The target was the small ribosomal subunit protein bS6 from a Clostridiales bacterium, and the binder was a nanobody. The structures and outcomes described here all came from a model's predictions, and none from experiment.

Target sequence: MRKYEGIVLIKPTLEPEKALEVSNKLVKVLEDNGAKVVSQEKLEKTEKIAFEVKGHNAAYWQIFKFESEPTIITEFERICRIDDNVIRYMVVKDEVKRVNKVKENKKAKKETKNVDTQEETKKEEN

Starting nanobody: QVQLQESGGGLVQPGGSLRLSCAASGTVSFSSLMGWYRQAPGKERELVASITTFGAAMYAESVEGRFTISRDNVKNTLYLQMNSLKPEDTAMYYCRDIYKGSWGQGTQVTVSS

Predicted complex (target, then binder):
């Protein structure tokens, strides 16, 4: 199993209780697919986001930390994609930075993990 | 009680670089969501960049490609590398633990000839 972080931005127009229901649904999706949810951090209120997403400049930020096989990520992302209350999502893997002599010879890739995750969410998934 | 302390601000010429740092006092750990905000005179405080524990970052359009947010989860230190600075980047910069709602005192960045 590998360690992941699921970042989900939930529509800011929802009442906090409804946003919590969305968050809890997503935890259940993870658990039903065999993930071990280690933590579920949530905001009681919306927070501004750095750029506009689907017409919104704020969101409920929901961050899950979980352990799972990689194969379940596709299903989690599918559920996020079809939920109208989820305006953006990304899953980030915990990458243990090992000293790898081959990778050290290719230093140009040092900051790309954020870009890959942002690029998926910036595909304007509606 | 969490107290955040920024450092690294200063006066720099256009095109220059600065690296801001933010540390938590005492034994308090950062939450999963940290951010840098800024407030220019006469403007509202704005989110410049945010970062999660595993390094997912979001940037305001005005700084993307020039600023890099990072965090050291062992040292509990948040950073903002600011390159290609412009006069419009002049502001008080604040570190925030977004989930805890904690703010630093701010560090002034002034970009001027």
């Amino acid at each position: 199993m590998r360690k992941y972080e699921g970042i989900v931005l939930i529509k800011p127009t929802l009442e906090p209780e409804k946003a919590l229901e969305v968050s809890n649904k997503l935890v259940k999706v993870l658990e039903d697919n065999g993930a071990k949810v280690v933590s579920q951090e949530k905001l009681e209120k919306t927070e501004k986001i750095a750029f506009e997403v689907k017409g919104h400049n704020a969101a409920y930020w929901q961050i899950f930390k979980f352990e799972s096989e990689p194969t379940i990520i596709t299903e989690f992302e599918r559920i996020c994609r079809i939920d109208d209350n989820v305006i953006r999502y990304m899953v980030v893997k915990d990458e243990v930075k090992r000293v790898n002599k081959v990778k050290e010879n290719k230093k140009a890739k040092k900051e790309t993990k954020n870009v890959d995750t942002q690029e998926e969410t910036k595909k304007e998934e509606n | 009680q969490v107290q955040l302390q920024e450092s690294g601000g200063g006066l720099v010429q256009p095109g220059g670089s600065l690296r801001l740092s933010c540390a938590a006092s005492g034994t308090v750990s950062f939450s999963s969501l940290m951010g840098w905000y800024r407030q220019a005179p006469g403007k509202e405080r704005e989110l410049v960049a945010s970062i999660t524990t595993f390094g997912a970052a979001m940037y305001a359009e005005s700084v993307e490609g020039r600023f890099t947010i990072s965090r050291d989860n062992v040292k509990n230190t948040l950073y903002l590398q600011m390159n290609s600075l412009k006069p419009e980047d002049t502001a008080m910069y604040y570190c925030r633990d977004i989930y805890k709602g904690s703010w630093g005192q701010g560090t002034q960045v002034t970009v001027s000839s």

Residues are numbered sequentially along each chain, not by an antibody convention. The site on the target lay across several strands and nearby loops. The strands presented hydrophobic side chains, including Ile7, Leu9, Trp61, Ile63 and Val92, together with the acidic Glu5 and Glu41. The loops added Leu43, the stretch from Glu47 to Phe51, and Asp94. The starting nanobody met this surface with its three binding loops, CDR1 to CDR3, and the framework residue Leu47. Each variant was made from the working design, the best found up to that point.

## Variant 1: positions 32, 98 and 99

The first variant had arginine in place of Ser32 in CDR1, and in CDR3 tryptophan in place of Ile98 and phenylalanine in place of Tyr99. By the model, it was much less likely to bind, and it could not be placed reliably on the target. Ser32 had rested on the target's Ile63 and hydrogen-bonded to Lys65, Ile98 had lain against Glu47, and Tyr99 had touched Glu41 and Ile63 while bonding to the backbone of Trp61. The two bulkier residues may have crowded the interface, but no mutation was tested alone.

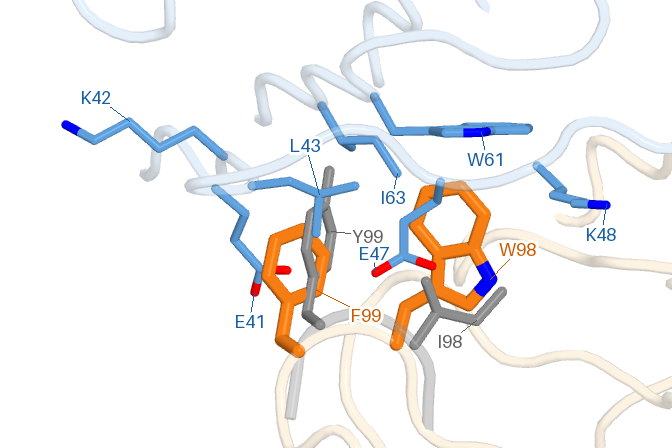
Phenylalanine in place of Tyr99 and tryptophan in place of Ile98 near the target's Glu41, Glu47, Trp61 and Ile63, with old side chains gray, new ones orange and target residues blue. In every panel, a dashed line is a polar contact in that particular model; the description keeps to bonds found in a majority of the models.

## Variant 2: positions 31, 54 and 59

Glutamine in place of Ser31 in CDR1, with isoleucine in place of Phe54 and phenylalanine in place of Tyr59 in CDR2, made predicted binding far less likely. No dependable pose emerged. Ser31 and Tyr59 had made little contact, whereas Phe54 had spread over the target's Lys3 to Glu5 and Val92 to Asp94, with a backbone hydrogen bond to Glu5. That made position 54 the likeliest cause.

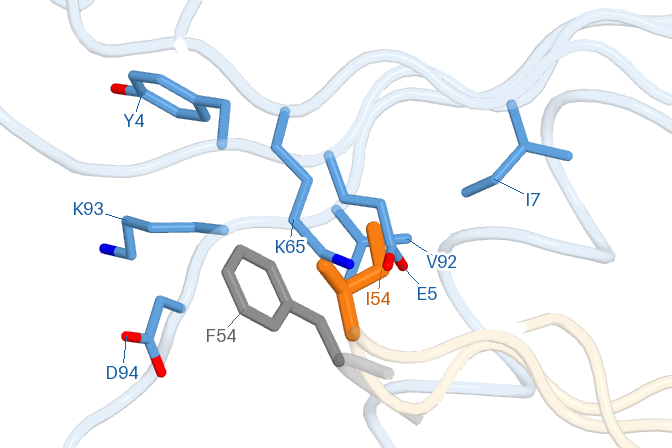
Isoleucine in place of Phe54, with the target's Tyr4, Glu5, Val92 and Asp94.

## Variant 3: position 54

With only glutamate in place of Phe54, the nanobody was much less likely to bind, by the model. Its position on the target became uncertain. The mutation exchanged a hydrophobic ring for a negative charge where the target already carried Glu5 and Asp94, so repulsion and lost packing on Val92 probably both contributed.

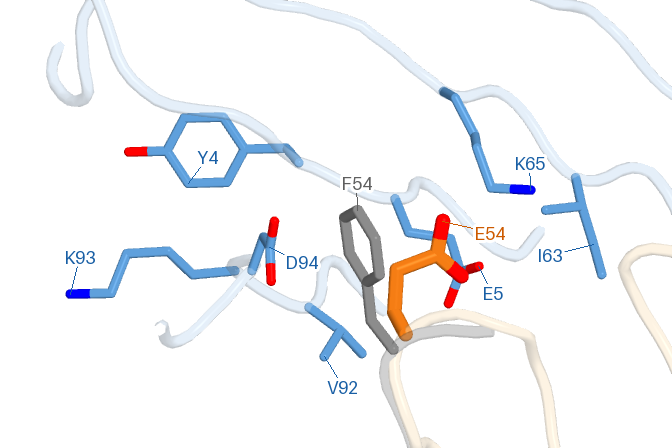
Glutamate in place of Phe54, with the target's Glu5, Val92, Lys93 and Asp94.

## Variant 4: positions 50, 53 and 98

This variant carried isoleucine in place of Ser50 and tyrosine in place of Thr53 in CDR2, and lysine in place of Ile98. The model judged it far less likely to bind and settled on no clear pose. Ser50 had grazed the target's Trp61, and Thr53 had hydrogen-bonded to Lys65 and, through its backbone, to Glu5. Both replacements demanded more room. Lysine might have complemented Glu47, but any such benefit was hidden in the combination.

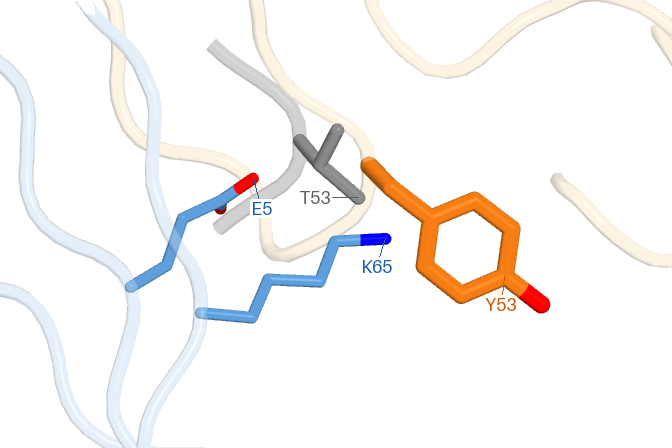
Tyrosine in place of Thr53, with the target's Glu5 and Lys65.

## Variant 5: positions 53, 99 and 101

Serine in place of Thr53, phenylalanine in place of Tyr99 and lysine in place of Gly101 in CDR3 gave a nanobody more likely to bind, by the model. It became the working design. Ser53 kept both hydrogen bonds, and packing against the target's Lys65 passed from this position to Phe54. Lacking a hydroxyl, Phe99 gave up the bond to the Trp61 backbone, but it lay against Lys42, Leu43 and Trp61 as well as Glu41 and Ile63. A nonpolar ring plausibly suited this largely hydrophobic patch. Lys101 made no lasting contact, and the gain could not be assigned to one mutation.

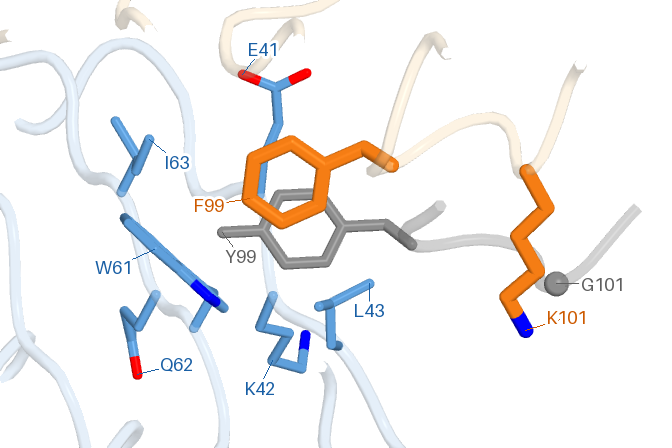
Phenylalanine in place of Tyr99 and lysine in place of Gly101, with the target's Glu41, Leu43, Trp61 and Ile63.

## Variant 6: position 96

Leucine in place of Arg96, in CDR3, sharply lowered the modelled likelihood of binding. The arginine had formed a salt bridge with the target's Glu47, which the shorter, uncharged leucine scarcely reached. The nanobody's Tyr37 gained a hydrogen bond to Glu47, but this neutral partner apparently could not stand in for the charge pair.

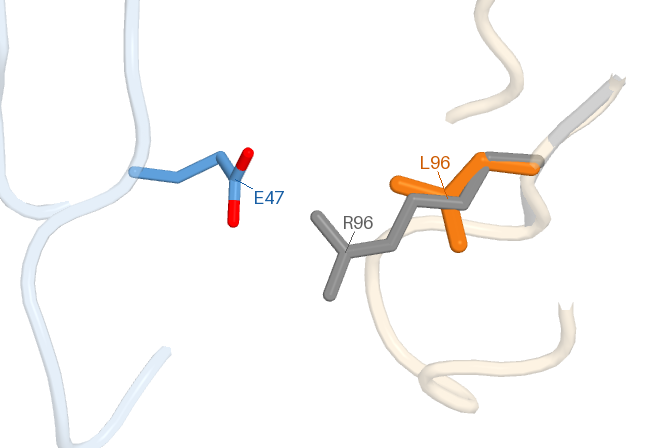
Leucine in place of Arg96, with the target's Glu47.

## Variant 7: position 54

Isoleucine in place of Phe54, this time alone, left the nanobody far less likely to bind, by the model. Ile54 still touched the target's Glu5 and Val92, but lost Tyr4, Lys65, Lys93, Asp94 and the backbone bond to Glu5. Elsewhere in the nanobody, Leu33 and Thr52 came away from Ile63 and Ser32 lost a backbone bond to Glu41, although Tyr37 gained a bond to Glu47. Isoleucine branches next to the backbone, which may have disturbed the way CDR2 met the target's strand.

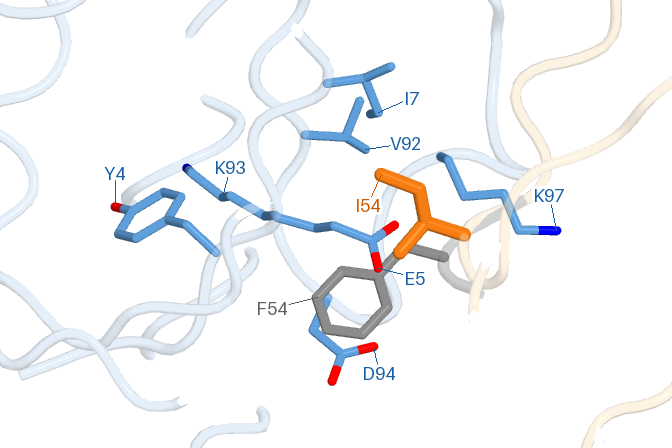
Isoleucine in place of Phe54, with the target's Tyr4, Glu5, Val92 and Lys93.

## Variant 8: positions 31, 98 and 99

The next variant combined glutamate in place of Ser31, leucine in place of Ile98 and tyrosine in place of Phe99. Binding became much less likely in the prediction, which offered no trustworthy pose. Ser31 had sat just within reach of the target's Glu41, so a glutamate there may have been repelled. Tyrosine at 99 had allowed a pose in the starting design and was an unlikely sole cause. The effect of reshaping residue 98 beside Glu47 remained unknown.

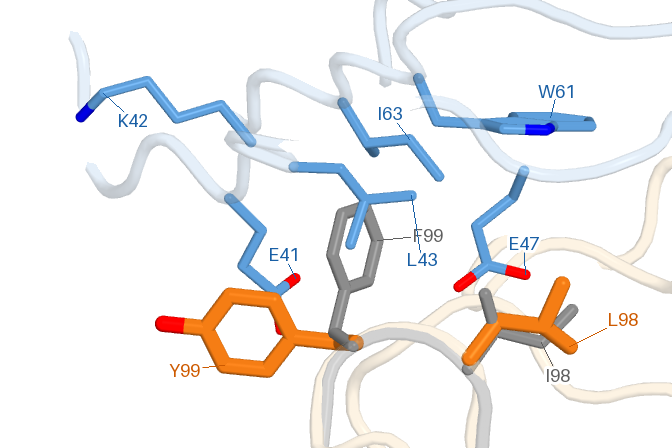
Tyrosine in place of Phe99 and leucine in place of Ile98, with the target's Glu41, Leu43, Glu47 and Trp61.

## Variant 9: position 99

By the model, proline in place of Phe99 made the nanobody much less likely to bind. Of the target residues the aromatic ring had covered, proline reached only Leu43. The nanobody's Ser32, Thr52 and Phe54 also lost contacts with Glu41, Ile63 and Lys65 respectively, though Ser53 gained a hydrogen bond to Glu5. Proline was probably too small to cover Trp61 and Ile63, and its rigid backbone may have altered CDR3.

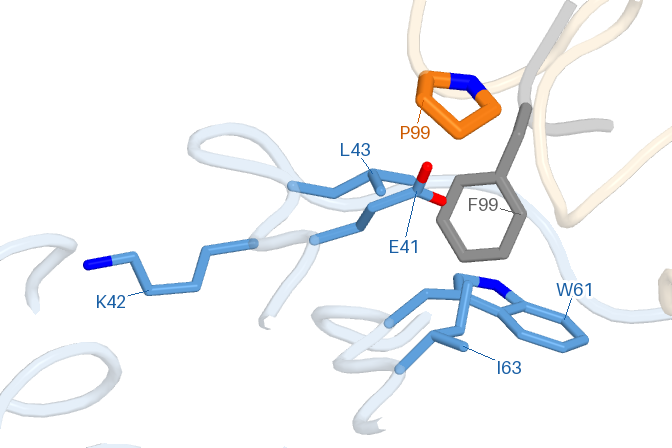
Proline in place of Phe99, with the target's Glu41, Leu43, Trp61 and Ile63.

## Variant 10: position 30

A variant with leucine in place of Phe30, in CDR1, was more likely to bind, by the model, and was adopted as the working design. Neither residue touched the target consistently, so the contacts did not explain the gain.

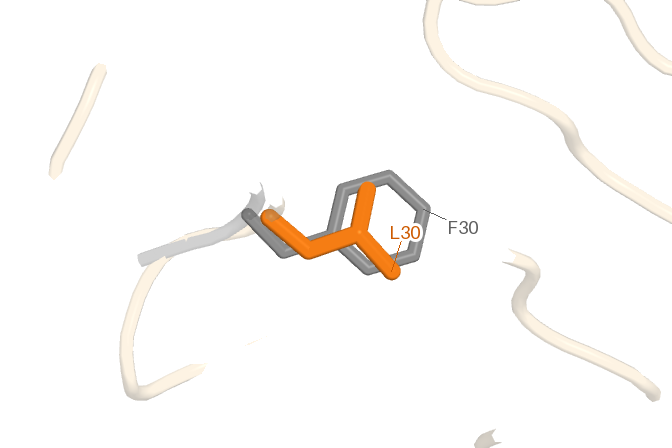
Leucine in place of Phe30, with no target residue near enough to be drawn.

## Variant 11: positions 32, 52 and 54

Glutamine in place of Ser32, aspartate in place of Thr52 in CDR2 and tyrosine in place of Phe54 together made binding far less likely, by the model. The complex had no well-defined arrangement. Ser32 had been bonding to the target's Glu41 and Lys65, while Thr52 had bonded to Glu5 and rested on Ile7 and Ile63. Aspartate would suit neither that acid nor the two hydrophobic residues, although the longer glutamine or the added hydroxyl at 54 could also have mattered.

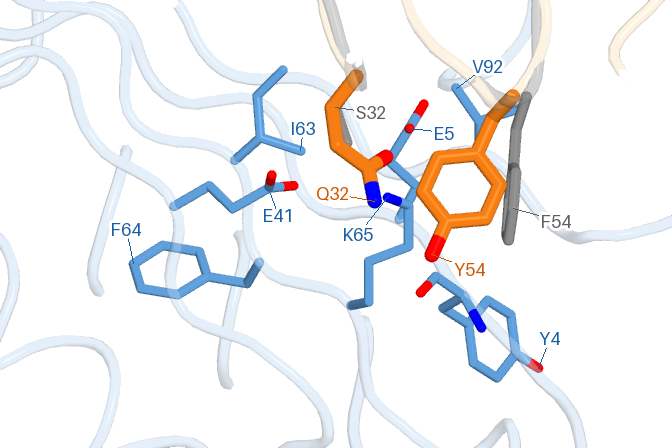
Tyrosine in place of Phe54 and glutamine in place of Ser32, with the target's Glu5, Glu41, Ile63 and Lys65.

## Variant 12: positions 32, 55 and 56

Here the mutations were arginine in place of Ser32 and, in CDR2, alanine in place of Gly55 and valine in place of Ala56. The predicted chance of binding fell steeply, and no convincing pose was found. Gly55 had brushed the target's Glu5, and Ala56 its Ile7, Met90 and Val92. All three replacements added bulk close to the target, and arginine would have brought a positive charge near Lys65, but these possible causes could not be separated.

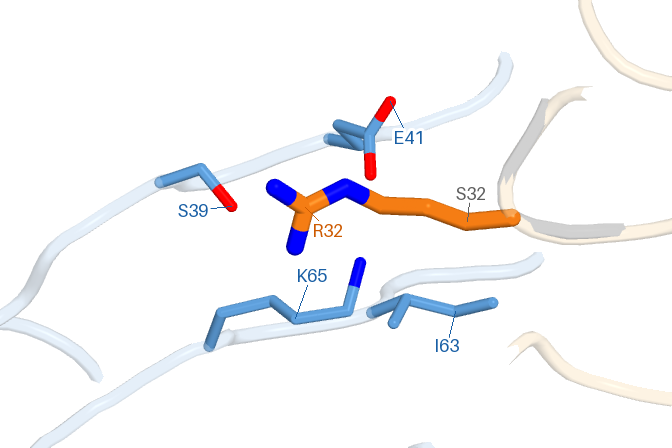
Arginine in place of Ser32, with the target's Ser39, Glu41, Ile63 and Lys65.

## Variant 13: positions 59, 96 and 99

With serine in place of Tyr59, tyrosine in place of Arg96 and tyrosine in place of Phe99, the model found the nanobody much less likely to bind. Residue 59 stayed at the margin, and Tyr99 kept the target's Glu41, Leu43 and Ile63 while losing Lys42. The nanobody's Ala56 gained contact with Ile7, but Ser32 left Ile63 and Phe54 left Lys65. Tyr96 made no stable contact, and in light of variant 6 the missing salt bridge to Glu47 was probably the main cost.

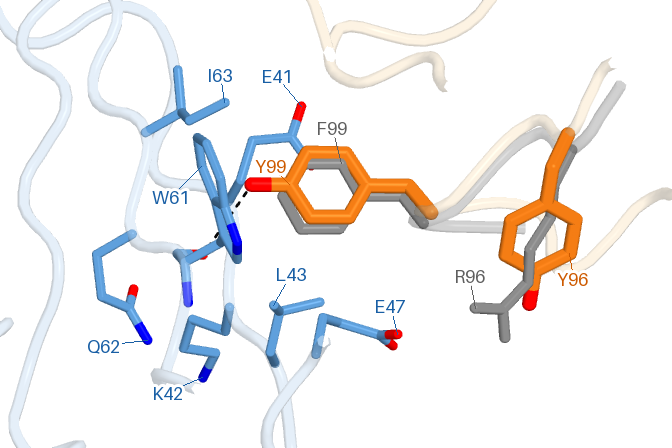
Tyrosine in place of both Phe99 and Arg96, with the target's Glu41, Leu43, Glu47 and Ile63.

## Variant 14: position 50

Isoleucine in place of Ser50, taken singly, was far less likely to bind in the model's estimate. Yet it packed against the target's Trp61, which serine had hardly touched, so the contacts did not account for the loss. The branched side chain may have strained its surroundings, and it could also have contributed to the result of variant 4.

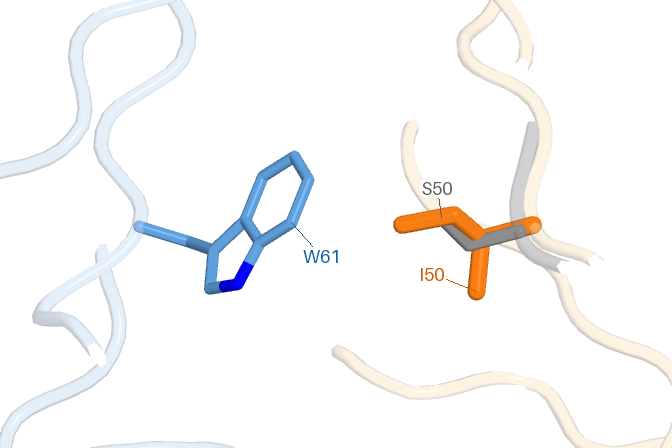
Isoleucine in place of Ser50, with the target's Trp61.

## Variant 15: positions 32, 33 and 54

This variant had asparagine in place of Ser32 and valine in place of Leu33 in CDR1, and lysine in place of Phe54. It was much less likely to bind, by the model, and lacked a reliable pose. Asparagine may have upset the serine's hydrogen bonds, and the shorter valine may have fallen short of the target's Trp61. Lysine offered a charge complementary to Glu5 and Asp94, but perhaps poorer cover for Val92.

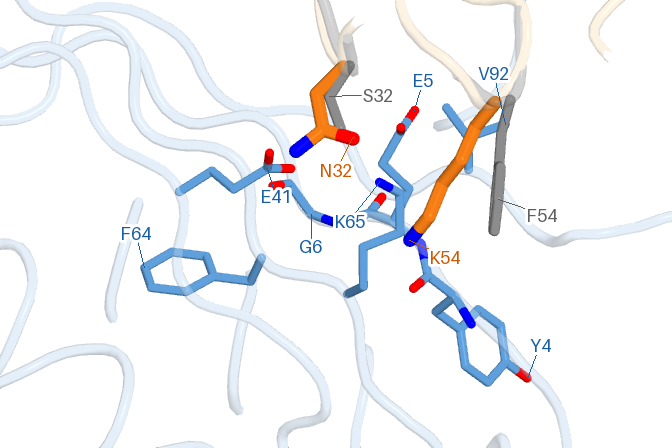
Lysine in place of Phe54 and asparagine in place of Ser32, with the target's Glu5, Glu41, Lys65 and Val92.

## Variant 16: positions 53, 54 and 59

Asparagine in place of Ser53, leucine in place of Phe54 and leucine in place of Tyr59 made the nanobody more likely to bind, by the model, and all three were carried forward. Asn53 lost the hydrogen bond to the target's Lys65, and Leu54 touched only Glu5, Val92 and Asp94, but both kept their backbone bonds to Glu5. Leu59 remained peripheral, near Ala50 and Phe51. Leucine branches farther from the backbone than isoleucine, which may explain why it was tolerated at 54. The reduced contacts did not explain the gain itself, and no single mutation could be credited.

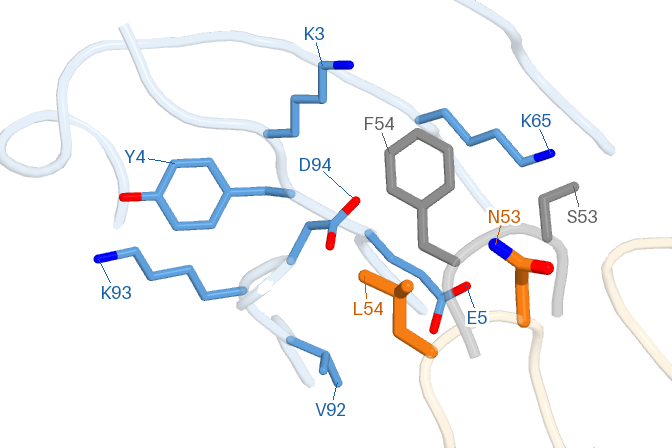
Leucine in place of Phe54 and asparagine in place of Ser53, with the target's Glu5, Lys65, Val92 and Asp94.

## The resulting design

Variant 16 was the best design overall. It differed from the start by Leu30, Asn53, Leu54, Leu59, Phe99 and Lys101. By the model, it was far more likely to bind than the starting nanobody, and its interface was predicted with confidence.

Final nanobody: QVQLQESGGGLVQPGGSLRLSCAASGTVSLSSLMGWYRQAPGKERELVASITNLGAAMLAESVEGRFTISRDNVKNTLYLQMNSLKPEDTAMYYCRDIFKKSWGQGTQVTVSS

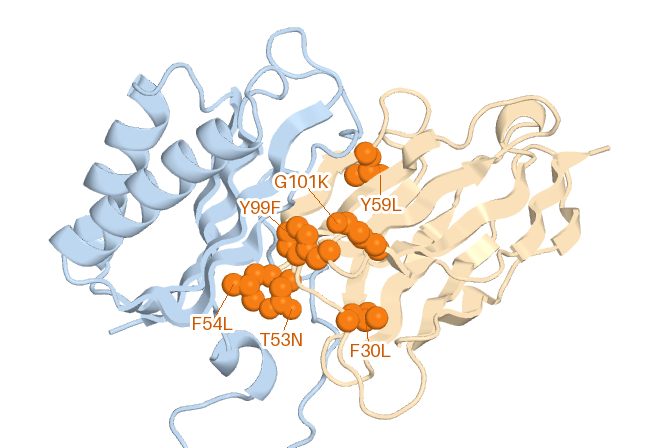
The whole final complex, with the target pale blue, the nanobody pale orange and the side chains that differ from the start as orange spheres.

The predictions favored a binder with three main attachments. The first was CDR2 against the target's Glu5, with hydrogen bonds from Thr52 and the backbone of residues 53 and 54. A modest polar residue suited position 53, and leucine or phenylalanine at 54 covered Val92. The second was the salt bridge from Arg96 to the target's Glu47. The third was an aromatic ring at 99, phenylalanine in every improved design, over the target's Leu43, Trp61 and Ile63. Around these, the nanobody's Ser32, Leu33, Leu47, Met58 and Ile98 supplied further packing, and leucine was preferred to phenylalanine at 30 for reasons the contacts did not reveal.

Single mutations argued against glutamate or isoleucine at 54, leucine at 96, proline at 99 and isoleucine at 50. Larger residues at 32 and acids at 31 or 52 also appeared unfavorable, though only in combinations. Overall, the model favored keeping the backbone bonds to Glu5, the positive charge opposite Glu47 and the hydrophobic cover, and added contact alone did not make a design better.